# Design review of a nanobody against a bacterial Aha1-like protein

The starting design was a 118-residue nanobody (VHH), modelled with its CDR3 lodged among the target's aromatic side chains and its CDR2 resting against a helix. The target was a bacterial Activator of Hsp90 ATPase homologue 1/2-like C-terminal domain-containing protein, possibly a single domain of it.

Target sequence: MTEMVVSESLERSAKLKTRSHIHEELFDVTPEGMFGILVTPSAICKWWGATQAIVLPKKGGIWAAAWGDEDDPDYVSSATLLEFDPPRRLTMKYGEYHAKSGQLPFRFSEDAITIFSIMEAEKGCTLRVEQTGFPADAAADDFYDACKTGWKNTFIGIRNYFNENPPK

Starting design: QVKLEESGGGLVQAGGSLRLSCAASGRINSFFVLGWFRQTPGKERELVAAISLLEGDTHYADSVKGRFTISRDNAKSTVYLQMNSLKPEDTAVYYCAALQISFLLAYWGPGTQVTVSS

Predicted starting complex, target first:
Amino acid sequence: MTEMVVSESLERSAKLKTRSHIHEELFDVTPEGMFGILVTPSAICKWWGATQAIVLPKKGGIWAAAWGDEDDPDYVSSATLLEFDPPRRLTMKYGEYHAKSGQLPFRFSEDAITIFSIMEAEKGCTLRVEQTGFPADAAADDFYDACKTGWKNTFIGIRNYFNENPPK
Amino acid sequence: QVKLEESGGGLVQAGGSLRLSCAASGRINSFFVLGWFRQTPGKERELVAAISLLEGDTHYADSVKGRFTISRDNAKSTVYLQMNSLKPEDTAVYYCAALQISFLLAYWGPGTQVTVSS
């Protein structure tokens, strides 16, 4: 099939169906301690593996991080903080990013956001992440399922951070 | 800078086996998932198999379950895809990828051709 014929252009213009990836775990730390590591640049560099991070911690503020070489990063990403409600909620809308790497294998929605929710629990808090904008097409099912591992790994990074940096 | 390099592709008869290798160099931390995608002409890349560098969790596409095994060398950033019971429909260019989806990042290798003859 040749790309971009008129009838298929109309079909391609239809609103992209999306789904969310949700991951949730209990942590033995306070909600305030958990929220702190999401917005503290030095913590982000440890639990998320960034080499640099900058955060203006307020609604409408900037979240930015870079990975790779300190002076010549492989990947730079930024986000606007759409919601900033410590210690309970942080919502990030990704903006511009720059990468030396290639493209992801599937198209994501331009409205994709990442939502962190922190819910108080009897002995700590529950951290829930929702990442929106994943393609809902069946051809992306295996990729979507594999991406669950990415957030699982990130949460392990958060646990390792608290093990090495116990809350006072 | 992350670089990925595949090896092990080639021509094989149906029912045969191949082992693909992907050597990763540069700063890949344990938060990455390494995996294999494949692409036939005129189609999008599809995931074949993936493995977590942190805990070794694996994922396989339904079409390869029971026939392919992904593994890694803990001492090196090298990932393997053992492909058994190959079928003509497994013919594709196979790409190694390093993925960190929590911040929407992917690295790709240049690809290696696998051709399965009837």

Numbering is sequential along each chain and follows no antibody scheme. Every structure and change in binding described here is a computational prediction, and none was observed in an experiment.

The binder's CDR3 residues Ile101 to Leu105 lay against a surface that included target Trp48, Trp67, Tyr75, Phe108 and Trp151. In CDR2, Glu55 and Asp57 formed salt bridges with target Lys152, while His59 reached target Asp142. The framework also took part, with Phe37 and Trp108 meeting target Pro105.

## The CDR3 tip and the helix beside CDR2

The first step was Ile101Gly. The isoleucine had sat among target Leu104, Phe108, Phe134, Phe143 and Cys147, with its backbone hydrogen-bonded to target Gln131. The substitution was predicted to compromise affinity and was dropped. No reliable pose emerged, but glycine probably left this hydrophobic pocket empty and made the loop more flexible.

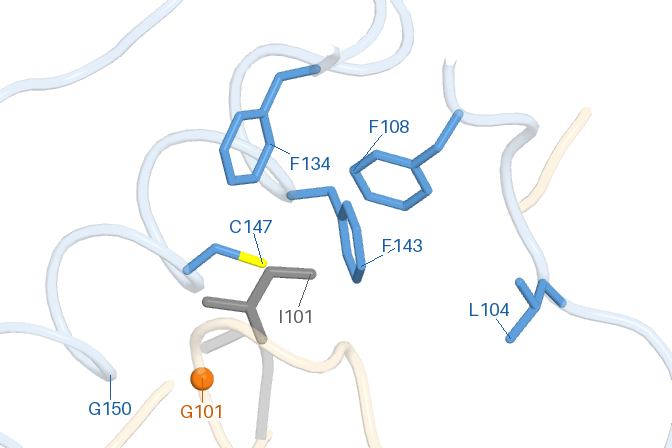
Ile101Gly is shown with the old side chain in gray, the new residue in orange, and target residues including Phe108, Phe134 and Phe143 in blue. Each close-up shows one of several predicted models, with close polar atoms joined by dashes; the text follows the consensus of the predictions, so the two can differ.

Glu55Trp replaced a glutamate that paired with target Lys152 and leaned on target Ile156. In silico, it lowered affinity, and the baseline stood. The tryptophan could not be placed with confidence, though a bulky ring would plausibly be a poorer partner for the lysine than a flexible polar side chain.

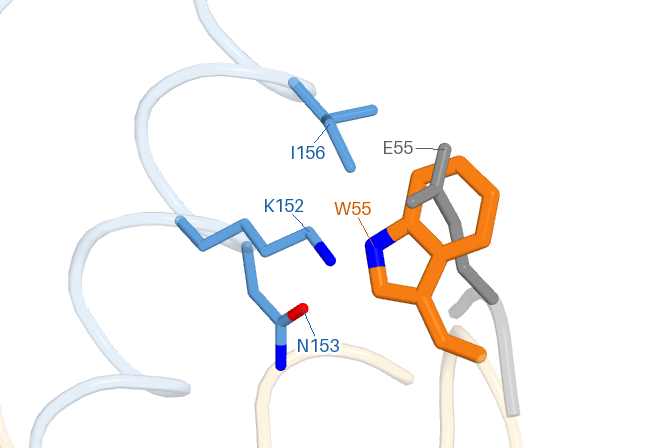
Glu55Trp is shown beside target Lys152, Asn153 and Ile156.

Asp57Glu+Ser102Ala altered both loops. Asp57 had formed a salt bridge with target Lys152, while Ser102 had lain against target Trp151 and hydrogen-bonded to target Trp48 and Thr154. Carrying the pair, the binder formed a weaker predicted interaction than the baseline. The pose was uncertain, and the cost could have come from the longer acid, the missing hydroxyl or both.

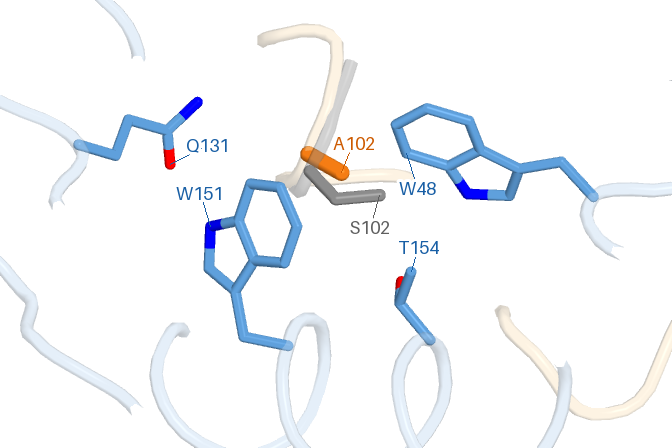
Ser102Ala is shown with target Trp48, Gln131, Trp151 and Thr154.

Ile28Thr+Leu54Ile changed a CDR1 isoleucine with no steady target contact and a CDR2 leucine resting on target Asn153 and Ile156. With these substitutions, the binder's modelled hold loosened sharply, and the pair was set aside. There was no dependable structure to explain the loss.

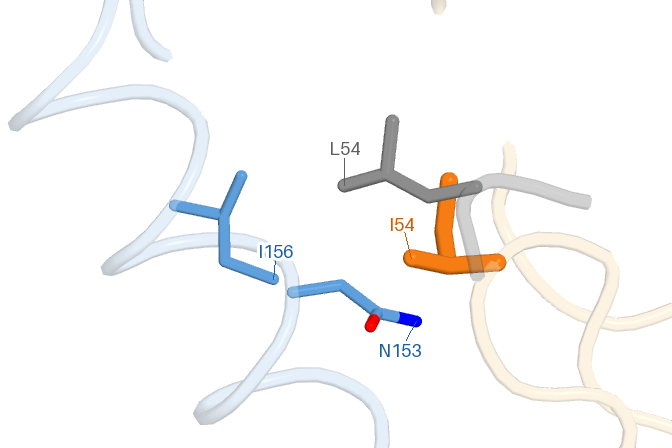
Leu54Ile is shown next to target Asn153 and Ile156.

Ser102Pro replaced a serine that, besides its side-chain contacts, made backbone hydrogen bonds to target Tyr94 and Gln131. The baseline remained the better predicted binder. No trustworthy pose was obtained, but proline lacks both a hydroxyl and an amide hydrogen, and its ring may have distorted the turn.

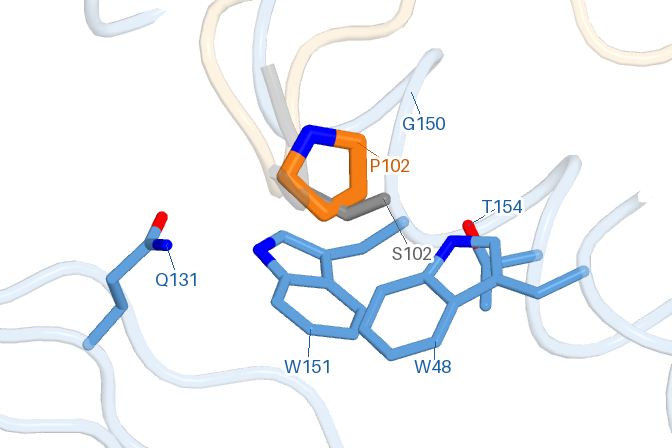
Ser102Pro is shown among target Trp48, Gln131, Gly150, Trp151 and Thr154.

Leu54Ile was then made alone, at the contact with target Asn153 and Ile156. It boosted predicted affinity and became the baseline. Isoleucine touched the same residues, while binder His59 lost contact with target Ala146 and binder Phe103 with target Tyr75, so the contacts did not explain the gain. The result suggested that the earlier loss with Ile28Thr+Leu54Ile had come from Ile28Thr or from the combination.

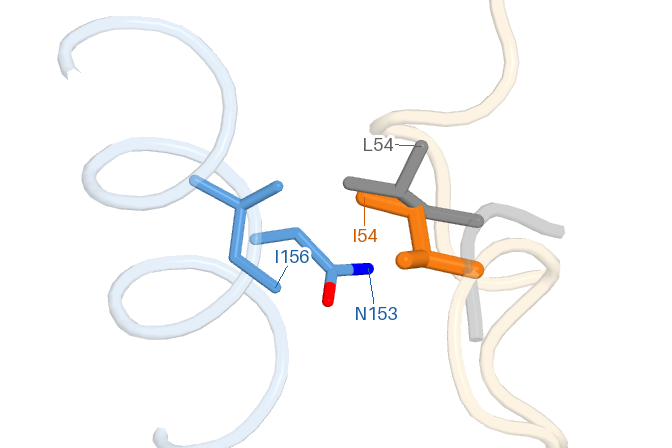
Leu54Ile is shown against target Asn153 and Ile156.

## The aromatic surface around target Tyr75

Leu105Glu+Tyr107Leu changed the later part of CDR3, where Leu105 had covered target Trp67 and Tyr75, and Tyr107 had lain against target Asp74 and Ser101. In silico, the pair reduced affinity, and it was not kept. Glu105 lay against target Tyr97 and Gln103 instead, and Leu107 only grazed target Ser101. A charge probably suited the aromatic patch poorly, although the loss of the tyrosine ring could also have mattered.

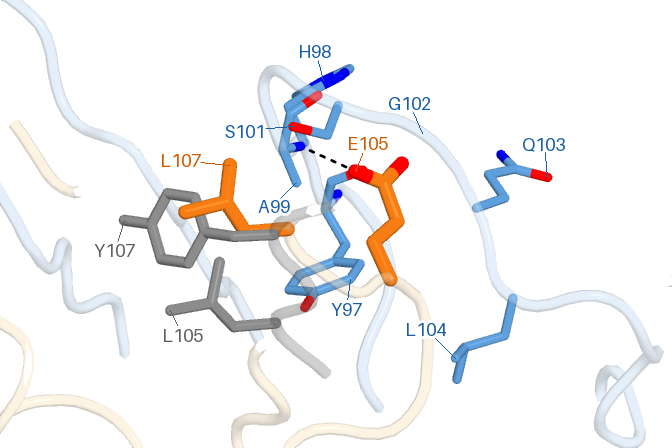
Leu105Glu+Tyr107Leu is shown near target Tyr97, Ser101 and Gln103, with the old binder laid onto the new pose.

Val33Thr+Leu104Tyr came next. Val33 had touched target Thr149, and the binder's Leu104 had nestled against target Tyr94, Leu104 and Phe108. Carrying both substitutions, the binder formed a far stronger predicted interaction, and this design became the baseline.

Tyr104 kept contact with target Tyr94 and Phe108, reached target Ala112 and hydrogen-bonded to target Gln131, whereas Thr33 merely brushed target Thr149 and Asn153. A ring with a polar tip seemed well suited to this pocket, but neither substitution was tested alone. The gain came even though binder Ser102 lost its hydrogen bonds to target Trp48 and Thr154 in this model.

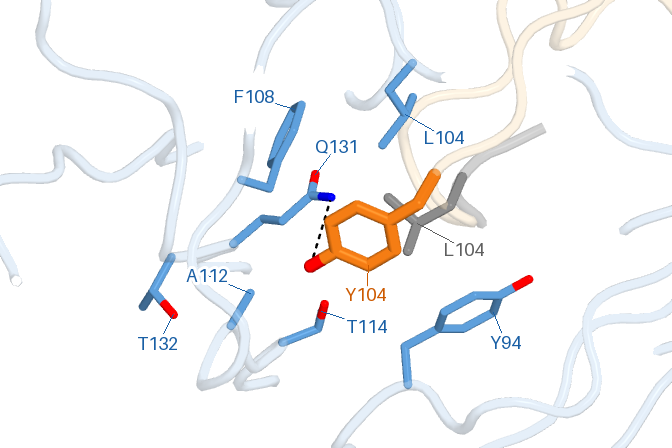
Leu104Tyr is shown with target residues including Tyr94, Phe108, Ala112 and Gln131.

Phe32Leu altered a CDR1 residue that rested on target Tyr75 in the baseline. With it, the computed hold on the target loosened greatly, and phenylalanine stayed. The complex could not be modelled confidently. The ring may have been needed to meet the tyrosine or to support the neighbouring CDR3.

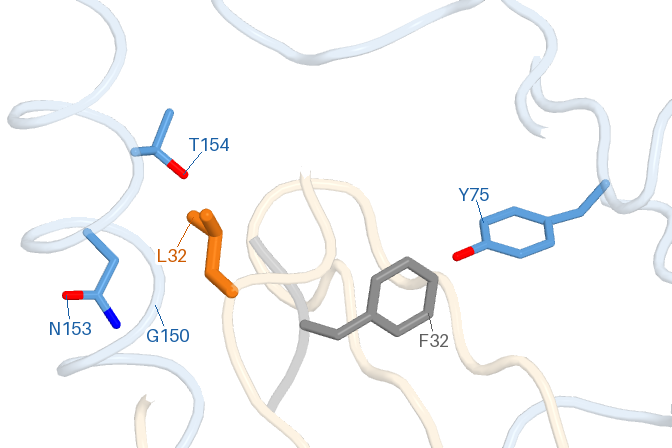
Phe32Leu is shown with target Tyr75, Gly150, Asn153 and Thr154.

Phe103Ala removed a ring that contacted target Trp48, Trp63, Trp67, Ser77 and Tyr94. The variant was predicted to outperform the baseline and took its place. Alanine still touched target Trp48 and Trp67, and its backbone hydrogen-bonded to target Tyr75. Binder Gln100 also gained a hydrogen bond to the backbone of target Trp48. The smaller residue may have let the loop settle, trading side-chain packing for backbone bonding.

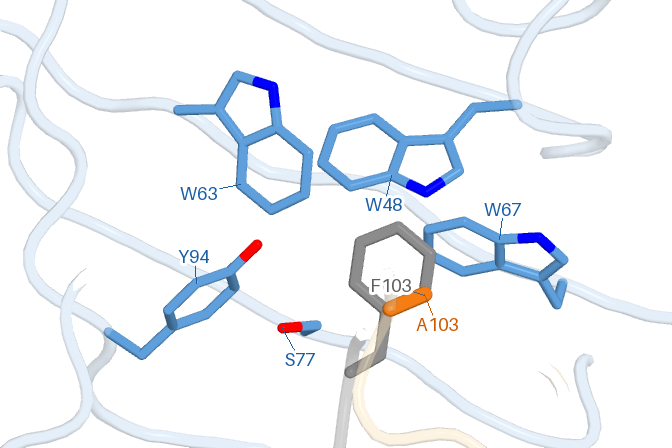
Phe103Ala is shown among target Trp48, Trp63, Trp67, Ser77 and Tyr94.

## Polar contacts at target Lys152 and Trp48

Glu55Gln neutralised the residue that formed a salt bridge with target Lys152 and touched target Ile156. The substitution left predicted affinity about the same, so the baseline kept glutamate. Glutamine hydrogen-bonded to the lysine and still met the isoleucine, suggesting that reach and polarity mattered more here than charge.

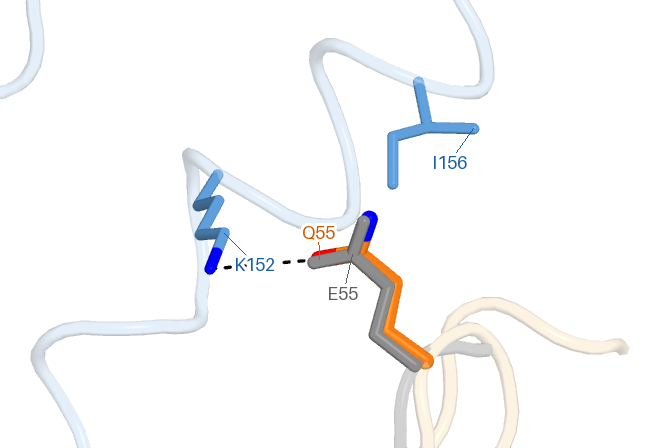
Glu55Gln is shown beside target Lys152 and Ile156.

Arg27Lys+Gln100Asn exchanged an arginine that skimmed target Thr51 and Gly68, along with the glutamine bonded to the backbone of target Trp48. In silico, affinity fell steeply, and the pair was discarded. Lys27 still grazed target Gly68 and Asn100 kept the hydrogen bond, but binder Ala103 lost its bond to target Tyr75 and binder Ile101 parted from target Leu104. The shorter amide may have pulled CDR3 out of position, though its effect could not be separated from that of Lys27.

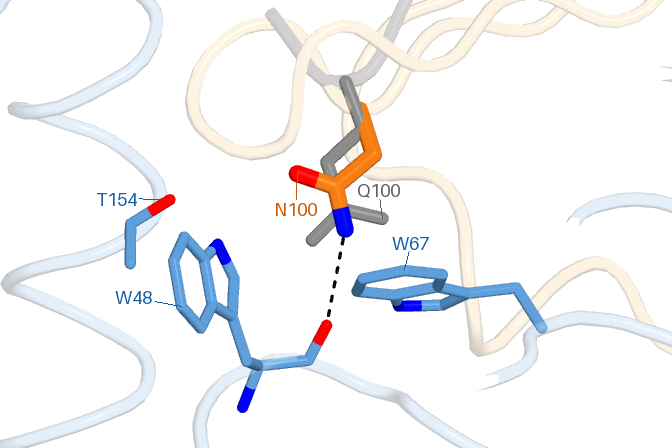
Gln100Asn is shown with target Trp48, Trp67 and Thr154.

Ile54Leu+Glu55Gly changed the CDR2 neighbours that together engaged target Lys152, Asn153 and Ile156. Carrying them, the binder was expected to interact more weakly than the baseline, which was retained. Leu54 touched the same residues as isoleucine had, while Gly55 made no lasting contact. Losing the link to the lysine was a plausible cause, but the return to leucine may have contributed.

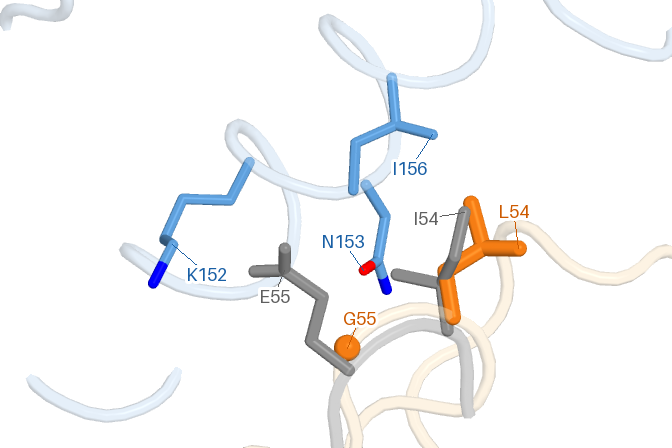
Ile54Leu+Glu55Gly is shown against target Lys152, Asn153 and Ile156.

## The pockets under CDR3 and the adjoining helix

Ser102Phe replaced a serine that, in this baseline, lay against target Trp151 and again hydrogen-bonded to target Trp48 and Thr154. With phenylalanine, the predicted hold became much looser, and serine stayed. The ring made broad contact, including with target Trp47, Trp63 and Phe116, but binder Gln100 and Ala103 lost their hydrogen bonds to target Trp48 and Tyr75. Taken with the alanine and proline variants, this suggested a site suited to a small polar residue, where extra bulk displaced the loop.

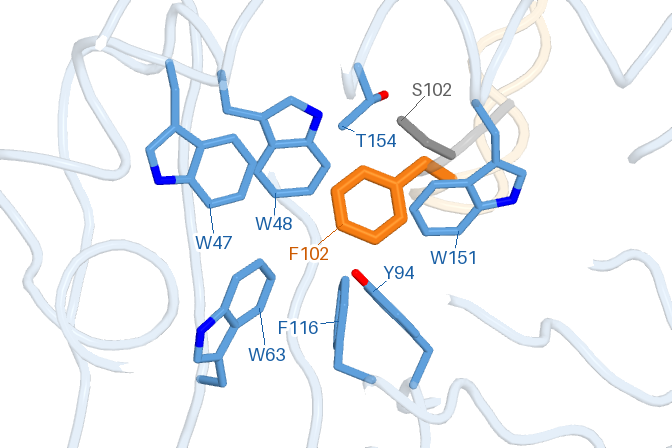
Ser102Phe is shown among target residues including Trp47, Trp48, Trp63, Phe116 and Trp151.

Ile54Leu+Ala103Phe restored two starting residues. Ile54 had touched target Asn153 and Ile156, while Ala103 had met target Trp48 and Trp67 and bonded to target Tyr75. The variant roughly matched the baseline as a predicted binder and was not adopted. Leu54 kept the same partners and Phe103 regained its aromatic neighbours, while the hydrogen bonds from binder positions 100 and 103 disappeared. Each forward substitution had helped earlier, so the tie suggested that those gains depended on context. The contacts did not settle why.

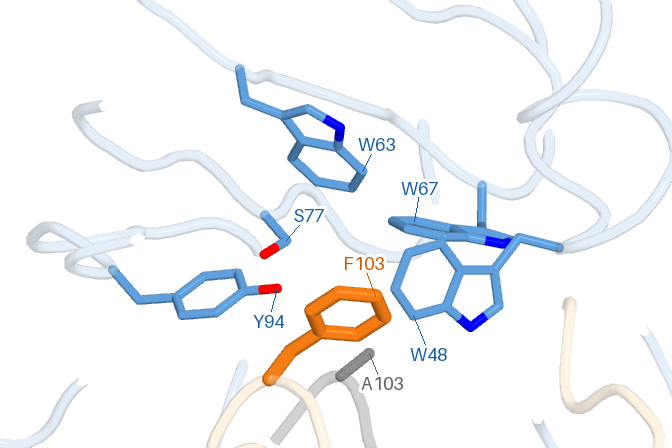
Ala103Phe is shown with target Trp48, Trp63, Trp67, Ser77 and Tyr94.

Ser52Val replaced a CDR2 serine hydrogen-bonded to target Asn153. The substitution compromised computed affinity and was dropped. Valine rested on target Thr149 instead, and the backbone bonds from binder Ser102 to target Gln131 and from binder Ala106 to target Ser101 were lost. The nonpolar contact apparently did not make up for the missing hydrogen bonds.

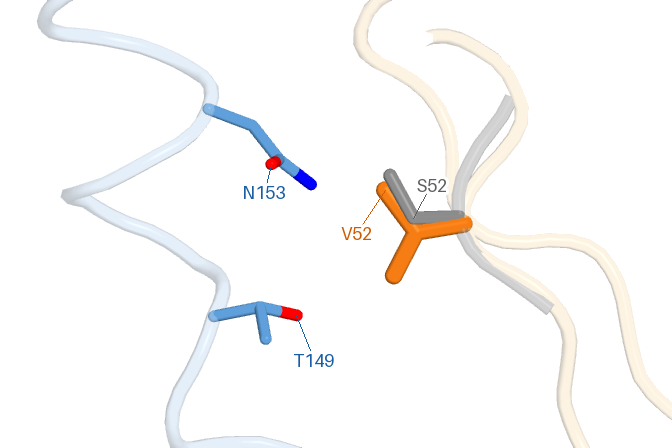
Ser52Val is shown beside target Thr149 and Asn153.

Ile101Tyr+Tyr104Phe changed two pocket-filling residues. Ile101 had contacted target Leu104, Phe134 and Cys147, while Tyr104 had lain among target Tyr94, Phe108 and Ala112, now hydrogen-bonded to the backbone of target Thr132. In silico, the pair lowered affinity severely, and the baseline stood.

Tyr101 lay toward target Phe143, Ala146 and Gly150 and lacked the isoleucine's backbone bond to target Gln131. Phe104 stayed in its pocket without the bond to target Thr132. Crowding at position 101, the missing hydroxyl at 104 or both could have been responsible.

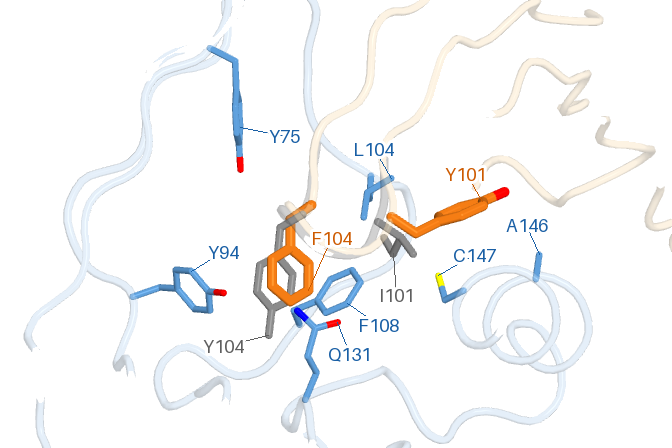
Ile101Tyr+Tyr104Phe is shown with target residues including Tyr94, Phe108, Gln131, Ala146 and Cys147.

## The interface as a whole

The best design carried Val33Thr+Leu54Ile+Phe103Ala+Leu104Tyr. It was predicted to bind far better than the starting design, and its interface was modelled with confidence.

Final design: QVKLEESGGGLVQAGGSLRLSCAASGRINSFFTLGWFRQTPGKERELVAAISLIEGDTHYADSVKGRFTISRDNAKSTVYLQMNSLKPEDTAVYYCAALQISAYLAYWGPGTQVTVSS

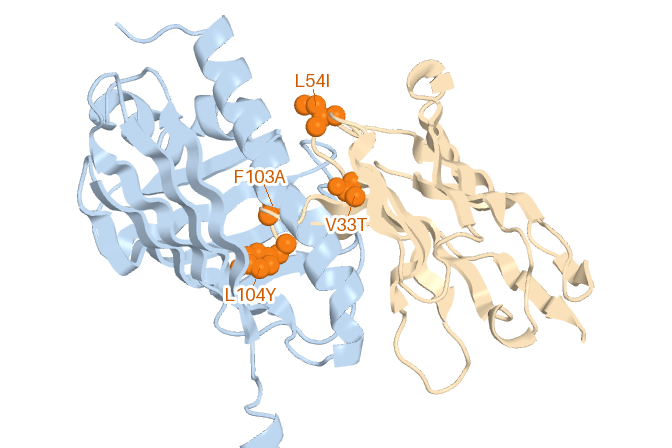
The final complex is shown with the target in pale blue, the binder in pale orange and the side chains that differ from the start as orange spheres.

The predictions favored a CDR3 that filled the target's hydrophobic pockets while keeping its backbone bonded to target Tyr75 and Gln131. On the binder, that meant an aliphatic isoleucine at 101, a small polar serine at 102 and tyrosine at 104, whose large gain came together with Thr33. Alanine sufficed at 103, although its advantage over phenylalanine was less secure. Paired substitutions gave weaker grounds for keeping Ile28, Gln100, Leu105 and Tyr107.

Along the target helix bearing Lys152, Asn153 and Ile156, the predictions favored a hydrogen-bonding serine at binder position 52, isoleucine tentatively at 54, and glutamate or glutamine at 55. In CDR1 they favored keeping the aromatic Phe32. They argued against glycine at 101, proline or a large ring at 102, tryptophan at 55 and valine at 52. Added hydrophobic contact brought no predicted benefit where it cost the hydrogen bonds that seated CDR3.